Minibinder substitutions against an endonuclease/exonuclease/phosphatase domain

The site on this Eubacteriales endonuclease/exonuclease/phosphatase domain-containing protein mixes exposed strands, greasy side chains and charged helical surface. A binder has to cover nonpolar patches while finding partners for the polar groups it buries. The starting minibinder, 76 residues long, spans the site with two helices and a long connecting loop. All structures and binding effects here are computed rather than measured, and may be mistaken.

Target sequence: MRLLTYNIHSGRDVNEKLSLRKLAREIQQIKADIIALQEVDSYFWRSRFRHQARYLARFLKMNFVFGVNMRYFWVMRYGNAILSRYPILAYHNYPLLSFKEKRGLLLALIACPKQKIIFLNTHLGLSSRERAFQVKEILHLATALNLPFILAGDLNASFAAKELKPLLSCFQPAKPVVHNNCATFPANQPQFCLDYILLSKDWEVNTTFILPAEGSDHLPVIANVGLNIVSS

Starting binder: MEEREKLQAQKIEAEIASNAFVVAGDNEDGDAGNRGKYKLTPSEQREIRRIARILLDAHEEYFQELLAELEEEERR

This is the structural model for those sequences.
């Protein structure tokens, strides 16, 4: 199974140029089975009033859910999305304690061919204190169920950040080939590791990599994973 | 500052308590869509409600811990 997380910057590249169709082509070439998207616009003037999650889902021939975190006026909305080639049985967007921009944890129950899984997508806050509260909430929710799960998103901090330790100690991160190249931001000169795929112990991580891409100010993170079906 | 955070936490709990899991169906024009006409079985509906209850209960535990943590910070 191939997983993707991608902060799409409201369909804008590093130069603030509109890029939604380029993003769609770049994502299509990845051939992901389940996709977590952050910074997704719906009917927002800065992205020419597109419902970006629906546009990408139609282009990729995938199922989707859009979790609204912020609303402006009547129709302009912003949040996270999950796209899946497998049926999405249910979803919920959990609001997180937020200091500035409203943040959410988008949860989807996905019917994979052999087992139902929980897929989580989030975009954490910009301060370490905000992230610490959000991580505790996520851990409470993610560990309440005895199902295989995946947490993907823009965690806005490096592996060394103390507030991320509880996530990284409880769940296995899909790390790109070690060492020097986990950087996802900025896309044109990557310096910071902000984007993660974290998995419950049920999963085996086979490969992880980051692709150079031009559609956003972040780079996409891709993981090839297998589910260990030995536990009942 | 912490009073504002406590108020936000209370609003979050009330929002969660009033929401149920939204079932993703054939609503391509809304905020969710499965390709094709997917219908949940009665067994699947029961499983989703059970999962939603477990997550609501877990969130209630978290909210109590959050309030206690914010109160502890006020005493410092």
């Amino acid at each position: 199974m191939r997983l993707l997380t991608y902060n799409i910057h409201s369909g804008r590249d590093v130069n603030e140029k509109l890029s939604l169709r380029k993003l769609a082509r770049e994502i299509q070439q990845i051939k992901a089975d389940i996709i977590a998207l952050q910074e997704v616009d719906s009917y927002f003037w800065r992205s020419r009033f597109r419902h970006q999650a629906r546009y990408l889902a139609r282009f990729l021939k995938m199922n989707f859910v859009f979790g609204v975190n912020m609303r402006y006026f009547w129709v302009m909305r912003y949040g996270n999305a999950i796209l899946s080639r497998y049926p999405i049985l249910a979803y919920h967007n959990y609001p997180l304690l937020s200091f500035k921009e409203k943040r959410g944890l988008l949860l989807a129950l996905i019917a994979c061919p052999k087992q139902k899984i929980i897929f989580l997508n989030t975009h954490l806050g910009l301060s370490s204190r905000e992230r610490a509260f959000q991580v505790k909430e996520i851990l409470h929710l993610a560990t309440a169920l005895n199902l295989p799960f995946i947490l993907a998103g823009d965690l806005n901090a490096s592996f060394a950040a103390k507030e991320l330790k509880p996530l990284l100690s409880c769940f296995q991160p899909a790390k790109p080939v070690v060492h020097n190249n986990c950087a996802t931001f900025p896309a044109n000169q990557p310096q910071f590791c902000l984007d993660y795929i974290l998995l419950s112990k049920d999963w085996e991580v086979n490969t992880t990599f980051i692709l150079p891409a031009e559609g956003s100010d972040h780079l996409p993170v891709i993981a090839n994973v297998g589910l260990n079906i030995v536990s009942s | 500052m912490e009073e504002r955070e406590k108020l936000q936490a209370q609003k979050i709990e009330a929002e969660i308590a009033s929401n149920a899991f939204v079932v993703a169906g054939d609503n391509e024009d809304g905020d969710a869509g499965n390709r094709g006409k997917y219908k949940l079985t009665p067994s699947e509906q029961r499983e989703i409600r059970r999962i939603a209850r477990i997550l609501l209960d877990a969130h209630e535990e978290y909210f109590q811990e959050l309030l206690a943590e914010l109160e502890e910070e006020e005493r410092r």

Each candidate is compared with the parent sequence, the best design up to that point. Substitutions are always in the binder.

A32→V with L55→K is likely detrimental to binding, relative to the parent sequence. Loop residue 32 still rests against target V65 and Y91. In the second helix, leucine 55 touches target Y94, L141 and L145, whereas lysine leaves those leucines and lies along H92 and Y94. A charge may suit this greasy patch poorly, though the bulkier valine could also contribute.

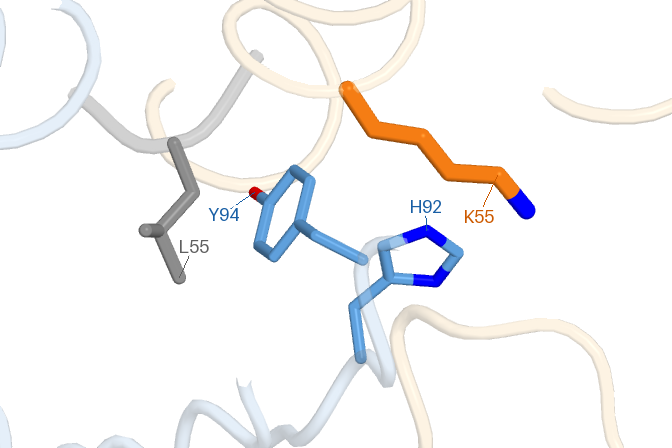
L55→K near target H92 and Y94, with the old binder overlaid on the new pose; the old side chain is gray, the new one orange and target residues blue. Here and below, any dashes link polar atoms that lie close in one sampled model; the description keeps to bonds found in a majority of the models.

Next to the parent sequence, the E5→S and E44→F candidate is predicted to bind worse. Serine in the first helix gives up glutamate's contact with target F99 and its salt bridge to R129. Phenylalanine in the second helix spreads over target L89, L109 and K116, but binder L40 loses L89, so the ring may partly displace an existing contact.

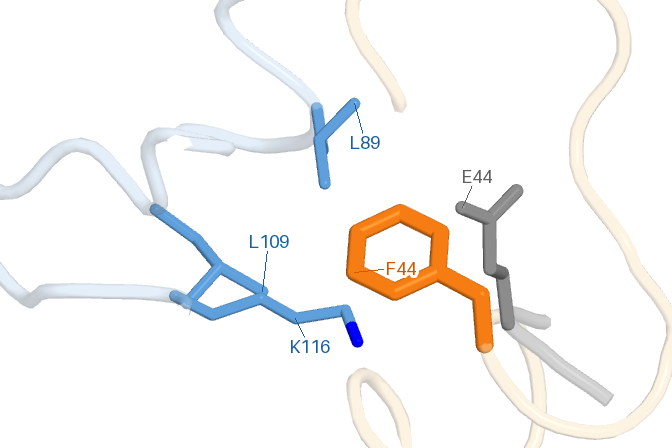
E44→F with target L89, L109 and K116.

E61→V with E73→D is flagged as a possible no-op for predicted affinity. Both lie in the second helix. Residue 61 only grazes target H140 in either form, and residue 73 has no lasting partner, which probably explains the indifference. The parent sequence stays.

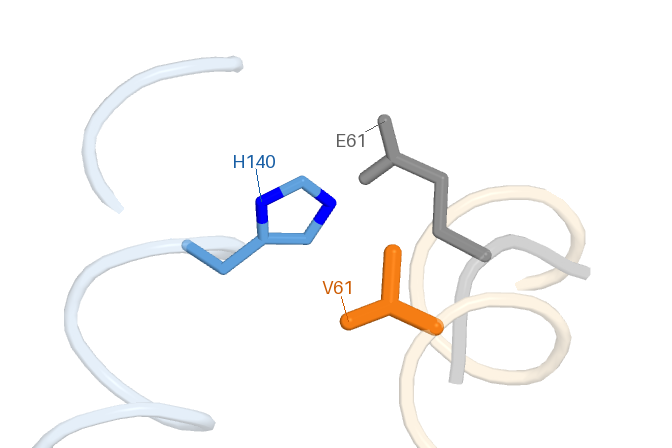
E61→V near target H140, with the old binder overlaid on the new pose.

F21→E with E69→D is expected to weaken binding. The loop phenylalanine lies across target A90, Y91, H92 and L107, while glutamate makes no stable contact. Residue 69 trades target F133 for a salt bridge to K136. Losing the ring's cover over the strands is the plausible cost, although the pairing leaves that unproven.

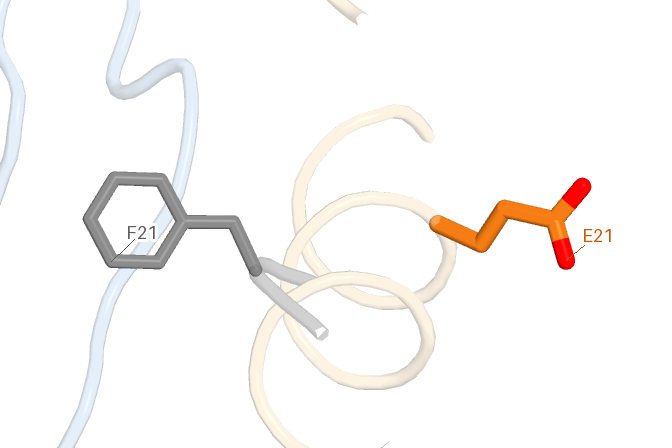
F21→E, with the old binder overlaid on the new pose and no target residue near enough to draw.

The candidate carrying D29→H and N34→L is modelled as binding about as well as the parent sequence. Histidine drops a salt bridge to target R58 and a backbone hydrogen bond to R54. Leucine replaces asparagine's contact with target N63 and hydrogen bond to the I88 backbone with nonpolar contact on I88. These polar loop contacts seem dispensable, perhaps because water competes for them, but the pair is not kept.

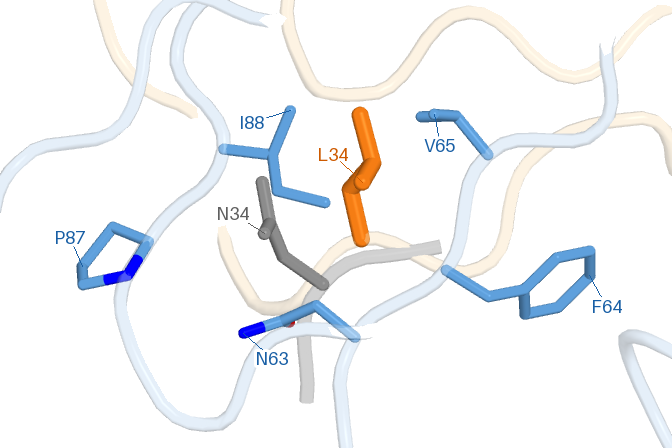
N34→L with target N63, F64, V65, P87 and I88.

For N34→P with I54→T, the prediction is little change in affinity. Proline also gives up the hydrogen bond to target I88, and neighboring binder R35 lets go of target K61, M62 and N63. Threonine in the second helix keeps target A144 and adds L145. This stretch of loop appears able to rearrange cheaply, and the parent sequence is unchanged.

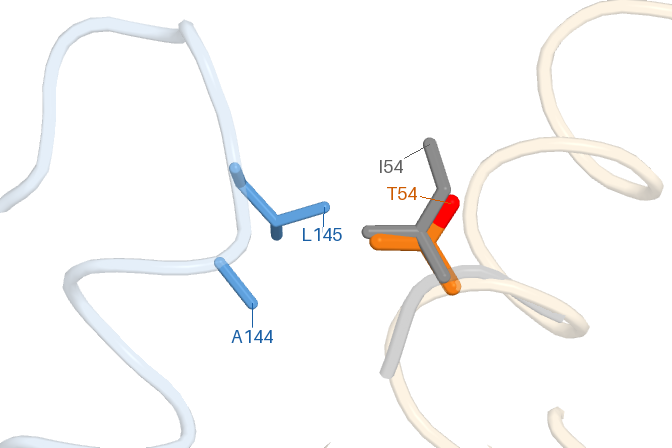
I54→T with target A144 and L145.

V22→T with A24→P is likely beneficial for binding. Threonine preserves valine's contact and backbone hydrogen bond with target Y91. Alanine 24 only brushes the target, whereas proline settles against I88 and Y91. Its ring may both add nonpolar surface and stiffen the loop, though its share cannot be separated from threonine's. Both enter the parent sequence.

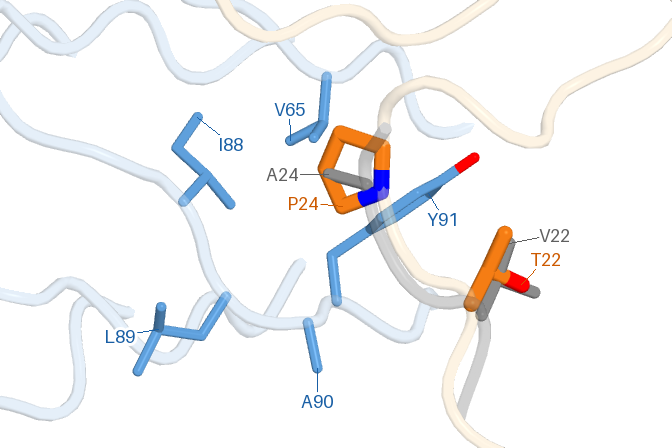
A24→P and V22→T with target V65, I88, L89, A90 and Y91.

Against this new parent sequence, the A32→E and E44→P candidate is predicted to bind far worse. No reliable pose emerges, so the new contacts are unknown. Glutamate would put a larger, charged group where alanine meets target V65 and Y91, and proline could disturb the second helix where it meets target L89. Either might be responsible.

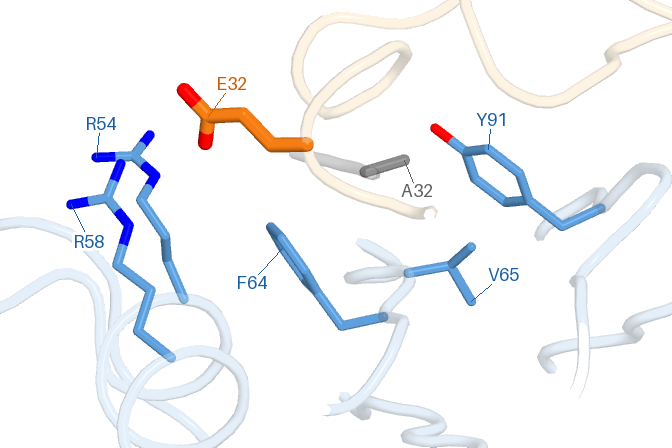
A32→E laid onto the earlier pose, with target R54, R58, F64, V65 and Y91.

R35→D with I54→Y is flagged for a possible large loss of computed affinity. Aspartate keeps the backbone hydrogen bond to target N63 but leaves K61 and M62, and tyrosine retains target A144 but not L145. Farther away, binder E5 and Q8 lose contacts. Since R35's contacts disappeared earlier at no evident cost, the reversed charge or tyrosine's bulk may matter more.

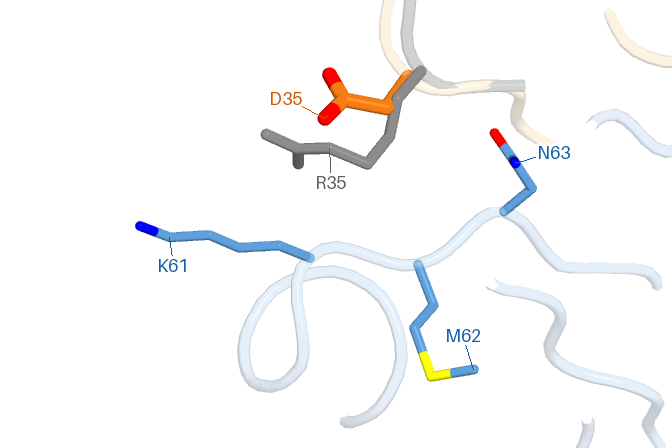
R35→D with target K61, M62 and N63.

E5→T with A32→S is expected to strengthen binding. Threonine exchanges target F99 and the R129 salt bridge for L97 and F133, a nonpolar surface that its methyl group may suit better than serine did. Serine 32 stays small and keeps target V65 and Y91, and binder P24 now reaches V65 too. The salt bridge appears unnecessary, and both substitutions are carried forward.

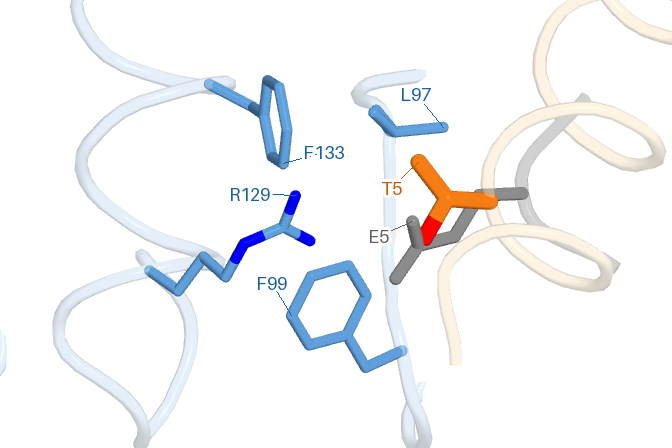
E5→T with target L97, F99, R129 and F133.

The H59→R and F63→Y candidate is modelled as binding better than the parent sequence. In the second helix, arginine turns histidine's hydrogen bond with target E137 into a salt bridge and bonds to the P95 backbone, still touching Y94 and L141. Tyrosine adds a hydrogen bond to E137, which phenylalanine only leans against. Satisfying this carboxylate plausibly explains the gain, and the pair joins the parent sequence.

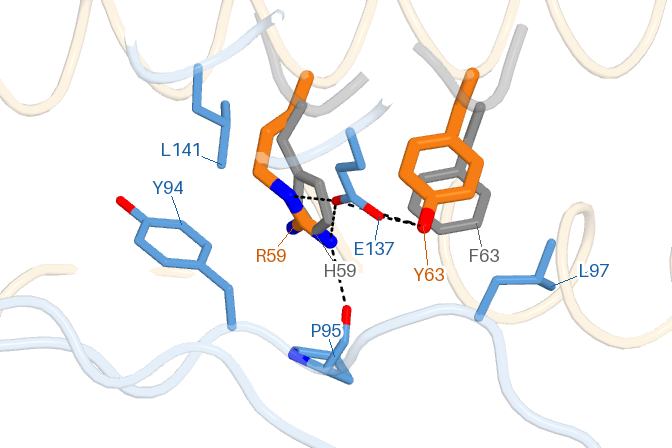
H59→R and F63→Y with target Y94, P95, L97, E137 and L141.

G33→Q with L66→T carries a flag for possible affinity loss in the prediction. Glycine pairs its backbone with target F64, and glutamine loses that bond, perhaps because the loop needs a shape that glycine adopts more easily. Threonine keeps target F133 and gains a hydrogen bond to K136, but binder T5 and Q8 slip off target L97.

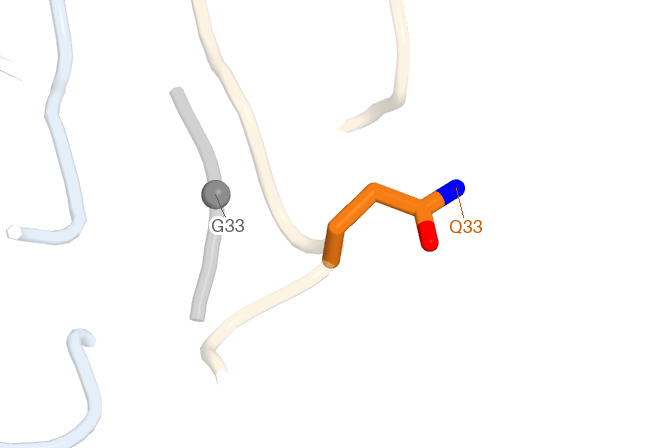
G33→Q, with the old binder overlaid on the new pose and no target residue near enough to draw.

D31→N with Y62→W is likely very detrimental to binding. Aspartate ties the loop to target H51 and F66 and forms a salt bridge with R77, while neutral asparagine moves to N63 and F64. Tyrosine hydrogen-bonds to the target F133 backbone and lies against K136, E137 and H140; tryptophan touches only F133. The whole pose shifts, suggesting that at least one original residue holds it in register.

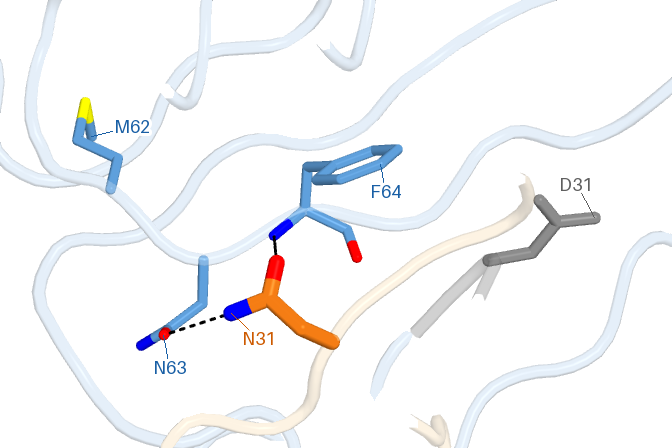
D31→N near target M62, N63 and F64, with the old binder overlaid on the new pose.

With E44→Q and L55→A, the binder is predicted to do about as well as the parent sequence, which stays. Glutamine keeps the contact with target L89. Alanine largely withdraws from target Y94, L141 and L145, so filling that patch seems less important than its greasiness would suggest.

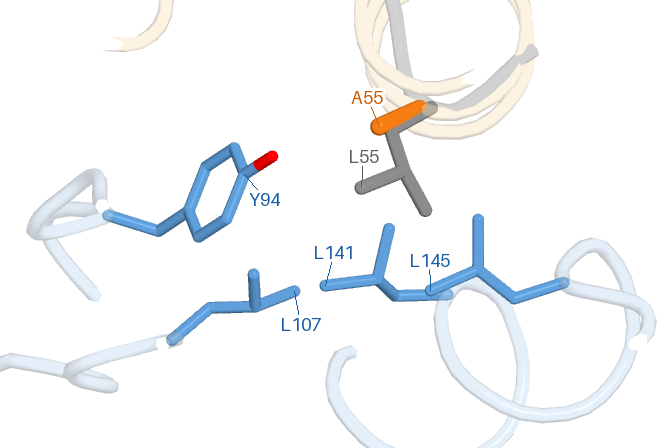
L55→A with target Y94, L107, L141 and L145.

P24→V with L55→E is flagged as a possible loss of modelled affinity. Valine leaves target V65 but adds L89 and A90, including a backbone hydrogen bond to L89. Glutamate sits against target Y94 and L141 and loses L145. Taken with the lysine and alanine candidates, this suggests that charge at 55 costs more than lost bulk, though removing proline may also hurt.

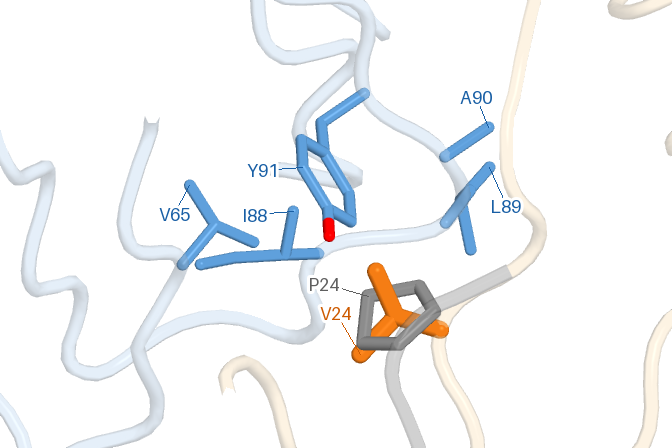
P24→V with target V65, I88, L89, A90 and Y91.

A20→S with E47→Y is expected to be strongly detrimental to binding. Serine loses the loop's backbone hydrogen bond to target H92. Tyrosine in the second helix reaches target I118 and L147 and hydrogen-bonds to N146, where glutamate hardly engages. Meanwhile binder T5 and Q8 lose target L97. The local contacts alone do not explain so large a drop.

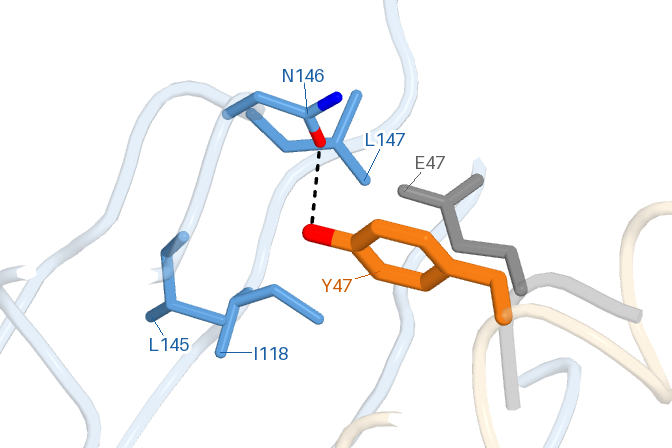
E47→Y near target I118, L145, N146 and L147, with the old binder overlaid on the new pose.

The best design combines E5→T, V22→T, A24→P, A32→S, H59→R and F63→Y. It has a confidently modelled interface and is predicted to bind far better than the starting binder.

Final binder: MEERTKLQAQKIEAEIASNAFTVPGDNEDGDSGNRGKYKLTPSEQREIRRIARILLDAREEYYQELLAELEEEERR

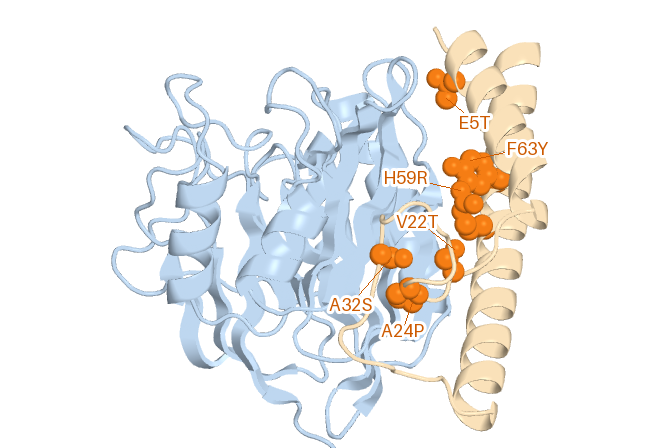
The final complex, with the target pale blue, the binder pale orange and side chains that differ from the start as orange spheres.

Because substitutions come in pairs, the preferences at single positions are inferences. Along the target's strands, the predictions favor a binder loop with an aromatic ring at 21, backbone pairing from 22 to target Y91, proline at 24, aspartate at 31 facing target R77, a small uncharged residue at 32 and glycine at 33. At the target's helices, they favor arginine at 59 and tyrosine at 63 as donors to target E137, with tyrosine retained at 62. Threonine at 5 suits target L97 and F133, and a small or medium nonpolar residue serves at 55. Binder positions 29, 34, 61 and 73 appear tolerant.

The predictions disfavor charge at 21, 32 or 55, aspartate at 35, proline at 44, and new aromatic bulk at 44, 47 or 54. Extra local contacts appear to be worth little when the loop or the first helix loses its seat on the target.